Design review of an antibody Fv against ribonuclease P protein component

This site on the ribonuclease P protein component, from candidate phyla bacteria, posed a largely polar problem. It mixed flexible charged side chains with amides and offered only scattered hydrophobic surface, so a binder had to compete with water for most of its contacts.

Target sequence: MLAKENRLKKKNDFARVMASGGMAGGPWLVLRFVKNQLEVSRAGFVCSKKTAKRAVDRNRIKRQLRESMRRVWLEMATGYDLVLIVRTPLMGQPFDEIQAALEKLLKKARLLKNNN

Starting Fv: VH: EVQLQESGPSLVKPSQTLSLTCSVTGDSITSAGYSWIRKFPGNKLEYMGYITRRRPPEYHPSLKSRISITRDTSKNQYYLQLNSVTTEDTATYYCARMGDGYWGQGTSVTVSS VL: DIVLTQSPATLSVTPGDSVSLSCRASQSIGLELHWYQQKSHESPRLLIKYASESMSGIPSRFSGSGSGTDFTLSINSVETEDFGMYFCQQILSDPYTFGGGTKLEIK

The predicted pose of the binder on its target:
């Protein structure tokens, strides 16, 4: 799980990332990202009722994404606020495929320290 | 309860190096990013640059060739050096903590022969 | 560099008047704009972050609005302690430039 200081929680912080941030999209996820004024990066996760009707399914995919982000965290650029938006094709995919999709998207957005 | 205090000379001659210190109390300088901002006569503010724990300093492009921002974590201080000053560098210099808007009191520096 | 243009340069008002201060960016900055107040002989004070979020302890008569390129700081019923300089700053990209300021002074 991501440490508390690395979680984007406040409604206004999500709104700011959506309004100000850059965007990288894929078939399974959309990433929005903007610099913050902090020493750390923070990540938030969105899964709408339109994407997954049942709360248990929404919570499961968010948990899987938090774990995927935790595994790549030390390779992440610092000082960014990120919002990851789940798209329907991501639902029910194996964890390894979810993690690969996340890593590809972070590379596309140039948010990895070694972004080769 | 975080406090920042600038110190250094109030008068510097042209072509010399301006050196300023920001002393931070109530927090560790490794927990946040810290910046230097100056206010010219006529109330114009210029963001000069900043330093963070994990990244090299970032500088305003117009100052990049003559500015240096460094720190000493054992003293909980960070520093500004501005080389080859001219009368156009006369300003009040502020140190500031990034992200939450804490500023020092400012120190007035005059560049004059 | 992102240029911020503040207008007017000076506002002369009587306490009790309501005023609006403008800040315009040379390109879209989303919500990445801060407002500062600087009274005589004081350091700048952050009033509003991210265009509209009031800092703790800021009187409710101060409010910020706008997004993209056009931003407004509103002061509803100016009080005598409000006179001074007001600056906007963009924090989208380095260098984090400031506007030229608006002086709020007593008529």
């Amino acid at each position: 799980m991501l440490a508390k200081e690395n979680r984007l929680k406040k409604k206004n912080d999500f709104a700011r990332v959506m309004a100000s941030g850059g965007m990288a999209g894929g078939p399974w996820l959309v990433l929005r990202f903007v610099k913050n004024q902090l020493e750390v990066s923070r990540a938030g996760f969105v899964c709408s009722k339109k994407t997954a009707k049942r709360a248990v399914d929404r919570n499961r995919i968010k948990r899987q994404l938090r774990e995927s982000m935790r595994r790549v965290w030390l390779e992440m650029a610092t000082g960014y606020d990120l919002v990851l938006i789940v798209r329907t094709p991501l639902m029910g995919q194996p964890f390894d495929e979810i993690q690969a999709a996340l890593e590809k998207l972070l590379k596309k957005a140039r948010l990895l320290k070694n972004n080769n | 309860e975080v406090q920042l205090q600038e110190s250094g000379p109030s008068l510097v001659k042209p072509s010399q190096t301006l050196s300023l210190t920001c002393s931070v109390t109530g927090d560790s300088i490794t927990s946040a990013g810290y910046s230097w901002i100056r206010k010219f006569p006529g109330n114009k503010l210029e963001y000069m640059g900043y330093i963070t724990r994990r990244r090299p300093p970032e500088y305003h492009p117009s100052l990049k060739s003559r500015i240096s921002i460094t720190r000493d974590t054992s003293k909980n201080q960070y520093y500004l050096q501005l080389n080859s000053v001219t009368t156009e560098d006369t300003a009040t210099y502020y140190c500031a903590r990034m992200g939450d808007g804490y500023w020092g009191q400012g120190t007035s520096v005059t560049v004059s022969s | 560099d992102i240029v911020l243009t503040q207008s007017p340069a000076t506002l002369s008002v009587t306490p009790g008047d309501s005023v609006s201060l403008s800040c315009r960016a040379s390109q879209s900055i989303g919500l990445e704009l801060h407002w500062y107040q600087q009274k005589s002989h004081e350091s700048p004070r952050l009033l509003i972050k991210y265009a509209s979020e009031s800092m703790s302890g800021i009187p409710s008569r101060f409010s910020g609005s706008g997004s993209g390129t056009d931003f407004t700081l509103s002061i509803n019923s100016v009080e005598t302690e409000d006179f001074g300089m007001y600056f906007c700053q963009q924090i989208l990209s380095d260098p984090y430039t400031f506007g030229g300021g608006t002086k709020l002074e007593i008529k």

Numbering is sequential along each chain and follows no antibody scheme. Binder residues are labelled heavy-chain or light-chain, and unlabelled residues are the target's. Every structure and effect reported here came from prediction, not measurement.

The site comprised helical residues N12, D13, A15, R16, A19 and S20, strand residues V34 and K35, and loop residues N36 to E39, T78 and G79. Initially the light chain covered the helix and formed salt bridges with R16 and K35, while the heavy chain hydrogen-bonded to E39 and T78. Each candidate was made from and compared with the parent sequence, meaning the best design at that point.

With light-chain Y50T/D94R in place, the binder was predicted to fall far below the parent sequence. Light-chain Y50 had rested against R16, and light-chain D94 had paired with K35. The candidate could not be placed reliably on the target. Losing the ring or facing a lysine with a positive charge could each have been responsible.

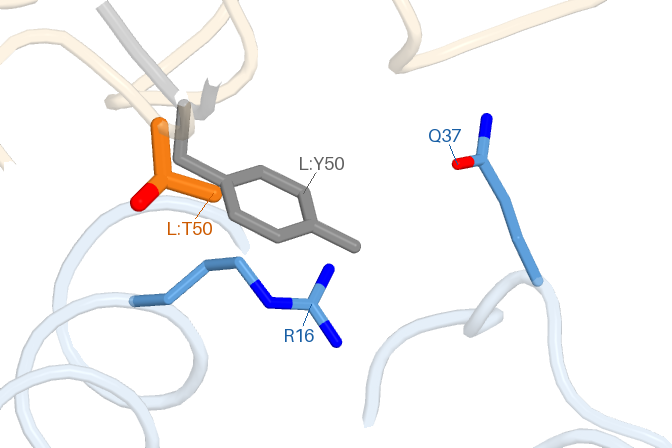
Light-chain Y50T near R16 and Q37, with the old side chain gray, the new one orange and target residues blue. Each close-up shows one of several predicted models, with close polar atoms joined by dashes; the text goes by what most predictions agree on, which may be fewer bonds.

For the mutation heavy-chain R53S, predicted binding improved, and this candidate became the parent sequence. The arginine, in CDR-H2, had hydrogen-bonded to E39 only through a backbone contact. Serine kept that bond and added another, suggesting that a short hydroxyl was better placed for this carboxylate than a long cation. Elsewhere, heavy-chain R54 settled against T78, and light-chain E53 came near the similarly charged D13.

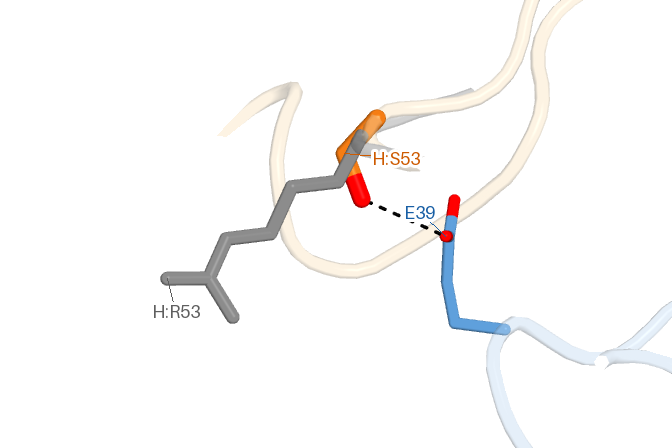
Heavy-chain R53S beside E39.

Light-chain Y50M was annotated as strongly reducing predicted affinity. In the parent sequence, this CDR-L2 tyrosine both lay against R16 and hydrogen-bonded to the N36 backbone. With methionine, no dependable binding arrangement emerged. A flexible hydrophobic chain apparently could not stand in for a flat ring and its hydroxyl.

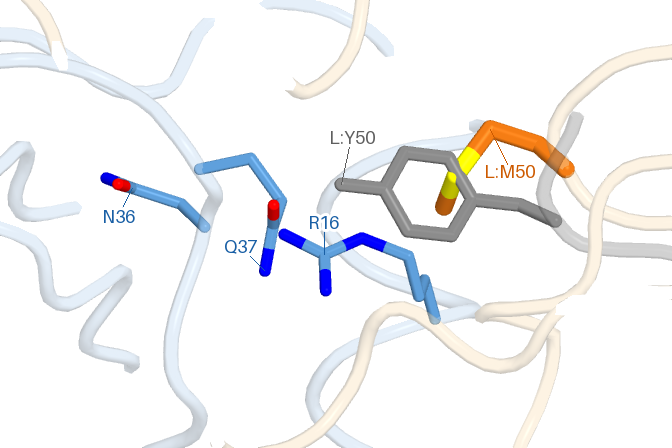
Light-chain Y50M, laid onto the earlier design's pose, with R16, N36 and Q37.

Carrying light-chain L31I, the binder was expected to underperform the parent sequence by a wide margin. Like leucine, isoleucine met R16 and A19 and kept the backbone hydrogen bond to S20. The losses were remote: heavy-chain G33 released E39, and heavy-chain R54 and R55 lost their contacts with T78. Branching nearer the backbone may have shifted how the whole Fv sat.

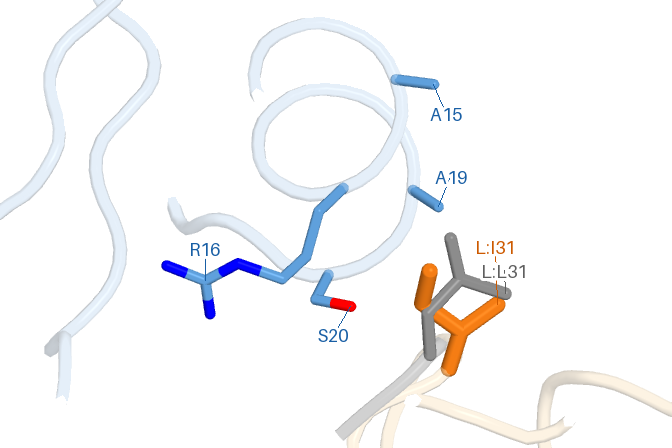
Light-chain L31I with A15, R16, A19 and S20.

For light-chain Y50T/Y96E, computed binding was greatly weakened. The mutations removed the tyrosine serving R16 and N36 and put an acid in CDR-L3, where light-chain Y96 had only grazed K35 and Q37. The complex was too uncertain to interpret. The earlier methionine result made light-chain position 50 a plausible cause, without clearing the glutamate.

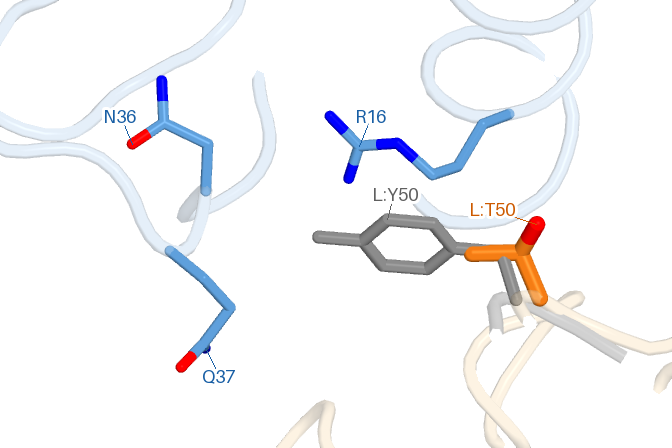
Light-chain Y50T with R16, N36 and Q37.

The prediction marked light-chain E32Q as affinity-enhancing, and it was carried forward. This CDR-L1 glutamate had formed a salt bridge with R16 and a hydrogen bond with S20. Glutamine stayed against R16, S20 and V34 but hydrogen-bonded to R16 and the K35 backbone, while light-chain I91 gained contact with Q37. An amide can donate as well as accept hydrogen bonds, which may have outweighed the lost charge pairing.

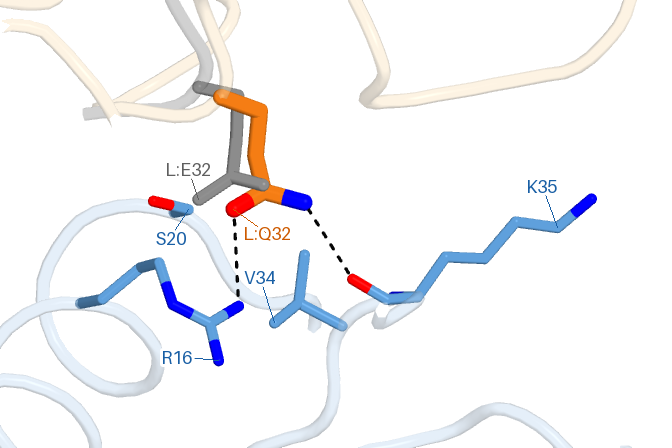
Light-chain E32Q among R16, S20, V34 and K35.

With heavy-chain G99N in CDR-H3, the modelled binder did far worse than the parent sequence. Glycine had brushed Q37, and asparagine only brushed Q37 and L38. Heavy-chain E58 gained a salt bridge to K35, but light-chain I91 came away from Q37. The added side chain may have disturbed the loop, though its own contacts did not explain so large a drop.

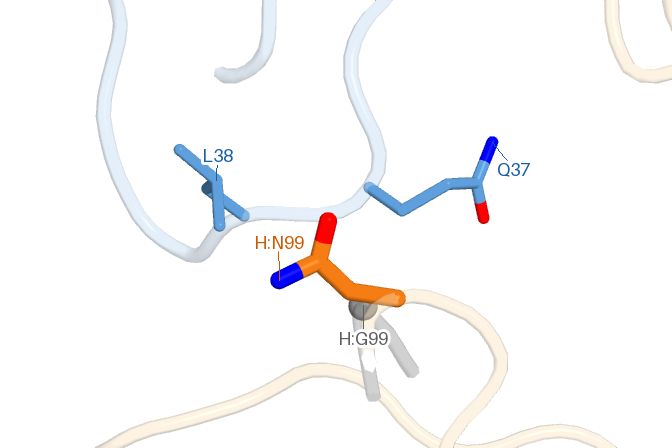
Heavy-chain G99N near Q37 and L38.

The computed call for light-chain Y50I/I91V was much weaker binding. The original side chains had lain against R16 and Q37, respectively, and their smaller replacements yielded no trustworthy pose. This fitted a need for the tyrosine, although the valine's share could not be separated.

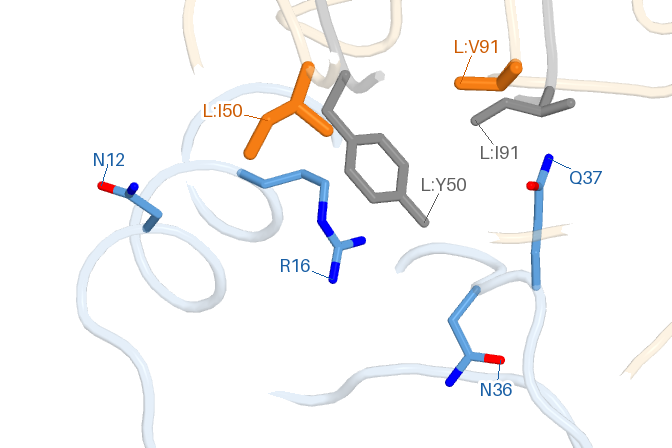
Light-chain Y50I/I91V with N12, R16, N36 and Q37.

Light-chain L92V was classed as affinity-reducing in the prediction. The CDR-L3 leucine had made glancing contact with S20, V34 and K35, whereas valine reached only K35. Even this loose coverage seemed to be worth something.

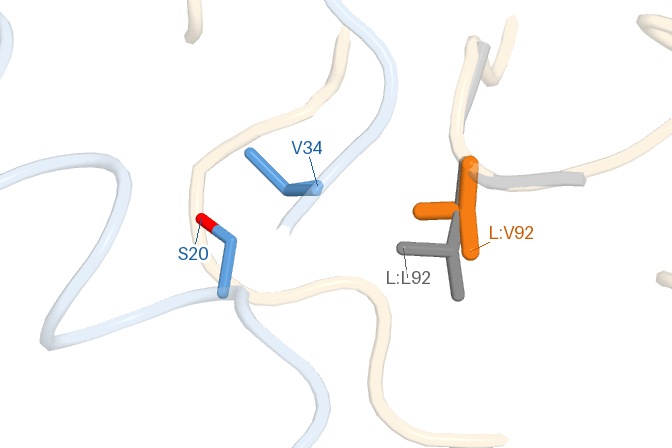
Light-chain L92V near S20 and V34.

With light-chain L92I in place, the binder was predicted to roughly match the parent sequence. Isoleucine preserved the light contacts with S20, V34 and K35. Since valine and isoleucine both branch near the backbone, reach probably mattered more here than branching. Leucine was retained.

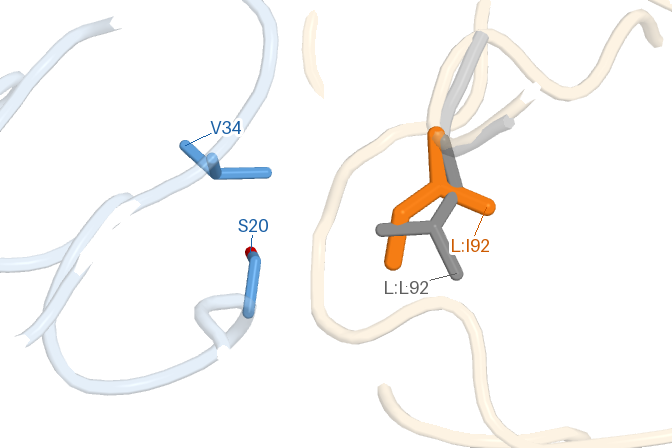
Light-chain L92I near S20 and V34.

For light-chain E53Q, modelled binding was essentially unchanged, and the mutation was not kept. Both side chains only skimmed N12. Removing an acid near D13 might have relieved repulsion, but this CDR-L2 position appeared too peripheral for that to matter.

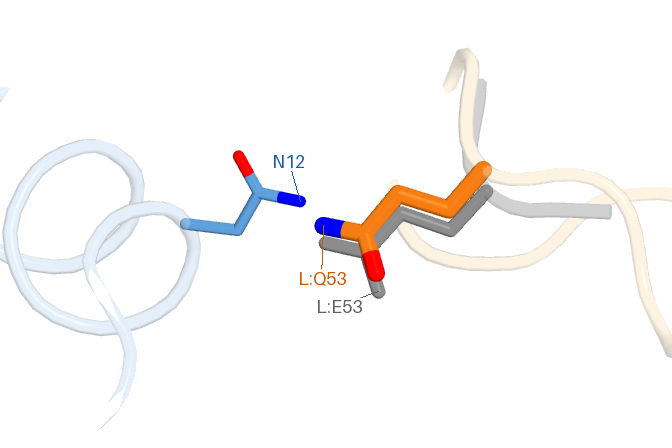
Light-chain E53Q beside N12.

Heavy-chain R55Y/light-chain Y50D was annotated as sharply lowering expected affinity. The arginine had leaned on T78 and the original tyrosine on R16, so contacts in both chains changed at once. No credible pose resulted. An acid offered to R16 did not rescue the pair, and the heavy-chain mutation's own effect remained unknown.

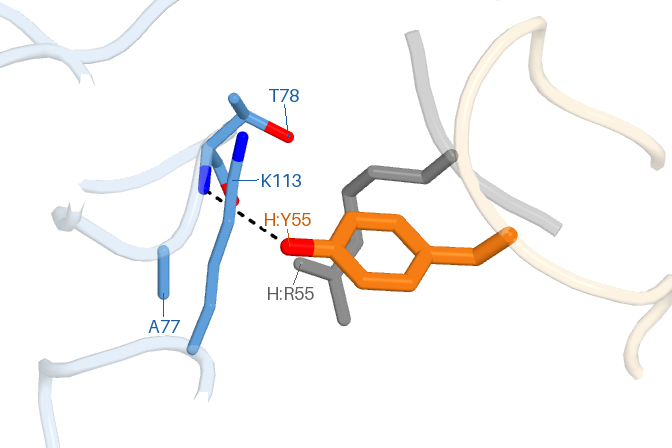
Heavy-chain R55Y with A77, T78 and K113.

With heavy-chain Y34W/R54K, the binder was predicted to outperform the parent sequence, and both mutations were kept. Neither aromatic residue at heavy-chain position 34 touched the target consistently. At heavy-chain position 54, arginine's packing against T78 gave way to faint lysine contacts with E39 and T78. These contacts did not explain the gain, and neither mutation could be credited alone.

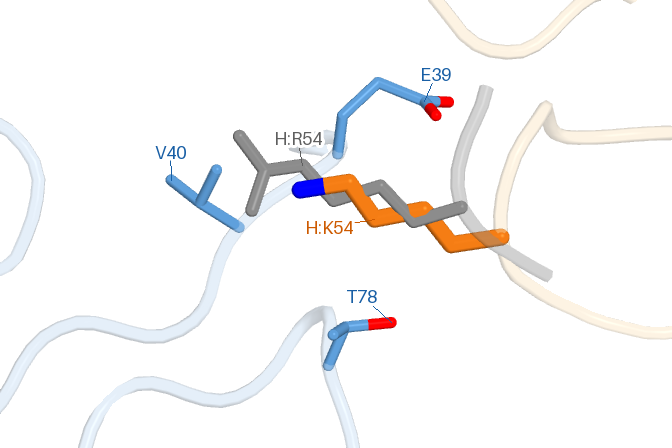
Heavy-chain R54K with E39, V40 and T78.

For heavy-chain G33V/light-chain L31H, predicted binding was far weaker. The glycine had made a backbone hydrogen bond to E39, while the leucine had covered R16 and A19 and made a backbone bond to S20. The candidate's placement was unresolved. Crowding near E39 and a polar ring against the helix were both possible causes.

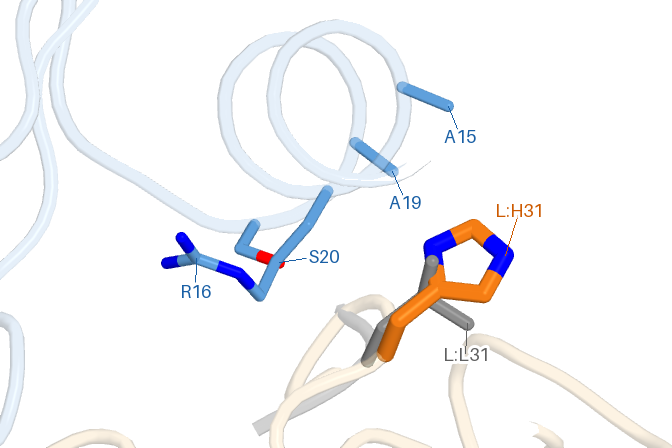
Light-chain L31H with A15, R16, A19 and S20.

The computed annotation for heavy-chain S31Y was strongly affinity-reducing. Serine and tyrosine alike made only marginal contact with E39. Heavy-chain K54 gained packing against T78, but heavy-chain G33 lost its bond to E39, suggesting that the bulky ring displaced CDR-H1.

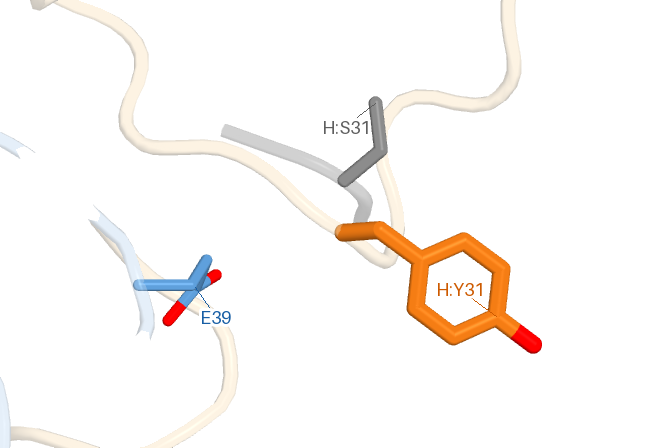
Heavy-chain S31Y near E39.

With heavy-chain T52M/light-chain I29T, the binder was expected to perform about as well as the parent sequence, which was retained. Methionine lay along Q37, L38 and E39, where threonine had scarcely reached E39, and light-chain position 29 stayed at the fringe of S20. The hydrogen bonds from heavy-chain G33 to E39 and light-chain Y50 to N36 disappeared. New packing may have offset those losses.

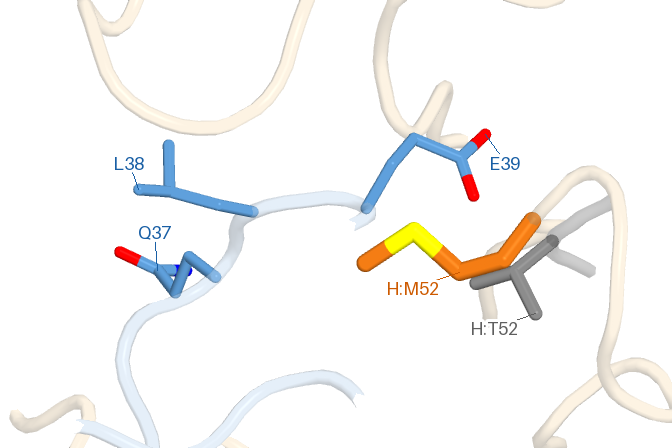
Heavy-chain T52M with Q37, L38 and E39.

The best design overall combined heavy-chain Y34W/R53S/R54K with light-chain E32Q. It was predicted to bind far better than the starting Fv, with a confidently modelled interface.

Final Fv: VH: EVQLQESGPSLVKPSQTLSLTCSVTGDSITSAGWSWIRKFPGNKLEYMGYITSKRPPEYHPSLKSRISITRDTSKNQYYLQLNSVTTEDTATYYCARMGDGYWGQGTSVTVSS VL: DIVLTQSPATLSVTPGDSVSLSCRASQSIGLQLHWYQQKSHESPRLLIKYASESMSGIPSRFSGSGSGTDFTLSINSVETEDFGMYFCQQILSDPYTFGGGTKLEIK

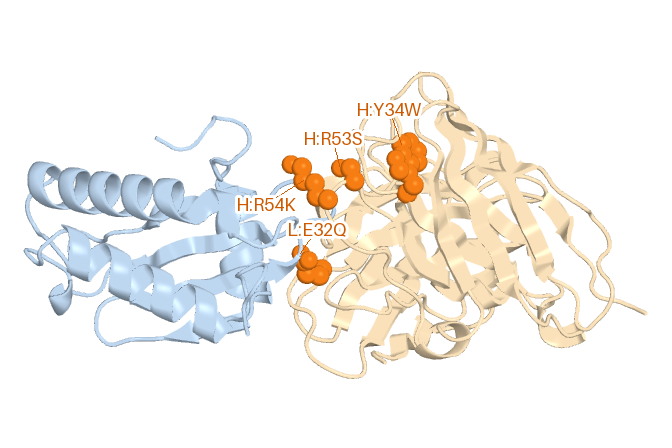
The whole final complex, with the target pale blue, the binder pale orange and side chains that differ from the start as orange spheres.

On the helical side, the predictions favored surrounding R16 with light-chain L31, Q32 and Y50: a leucine reaching A19, a neutral amide bonding to R16 and the K35 backbone, and a tyrosine reaching the N36 backbone. Every candidate lacking that tyrosine fared far worse, though only methionine was tested alone and no other aromatic was tried. Light-chain I91 and Y96 held Q37 and light-chain D94 paired with K35, but none was varied alone. Light-chain position 92 did best with the reach of leucine or isoleucine.

On the loop side, the predictions favored small residues around E39, with serine at heavy-chain position 53 and a backbone bond from heavy-chain G33. Heavy-chain R55 engaged T78 and the L38 backbone, and heavy-chain W34 and K54 were supported as a pair. The changes to avoid were replacing light-chain Y50, isoleucine at light-chain position 31, shortening light-chain L92 and adding bulk at heavy-chain S31 or G99. Well-placed hydrogen bonds and close fit appeared to serve this polar site better than opposite charge alone.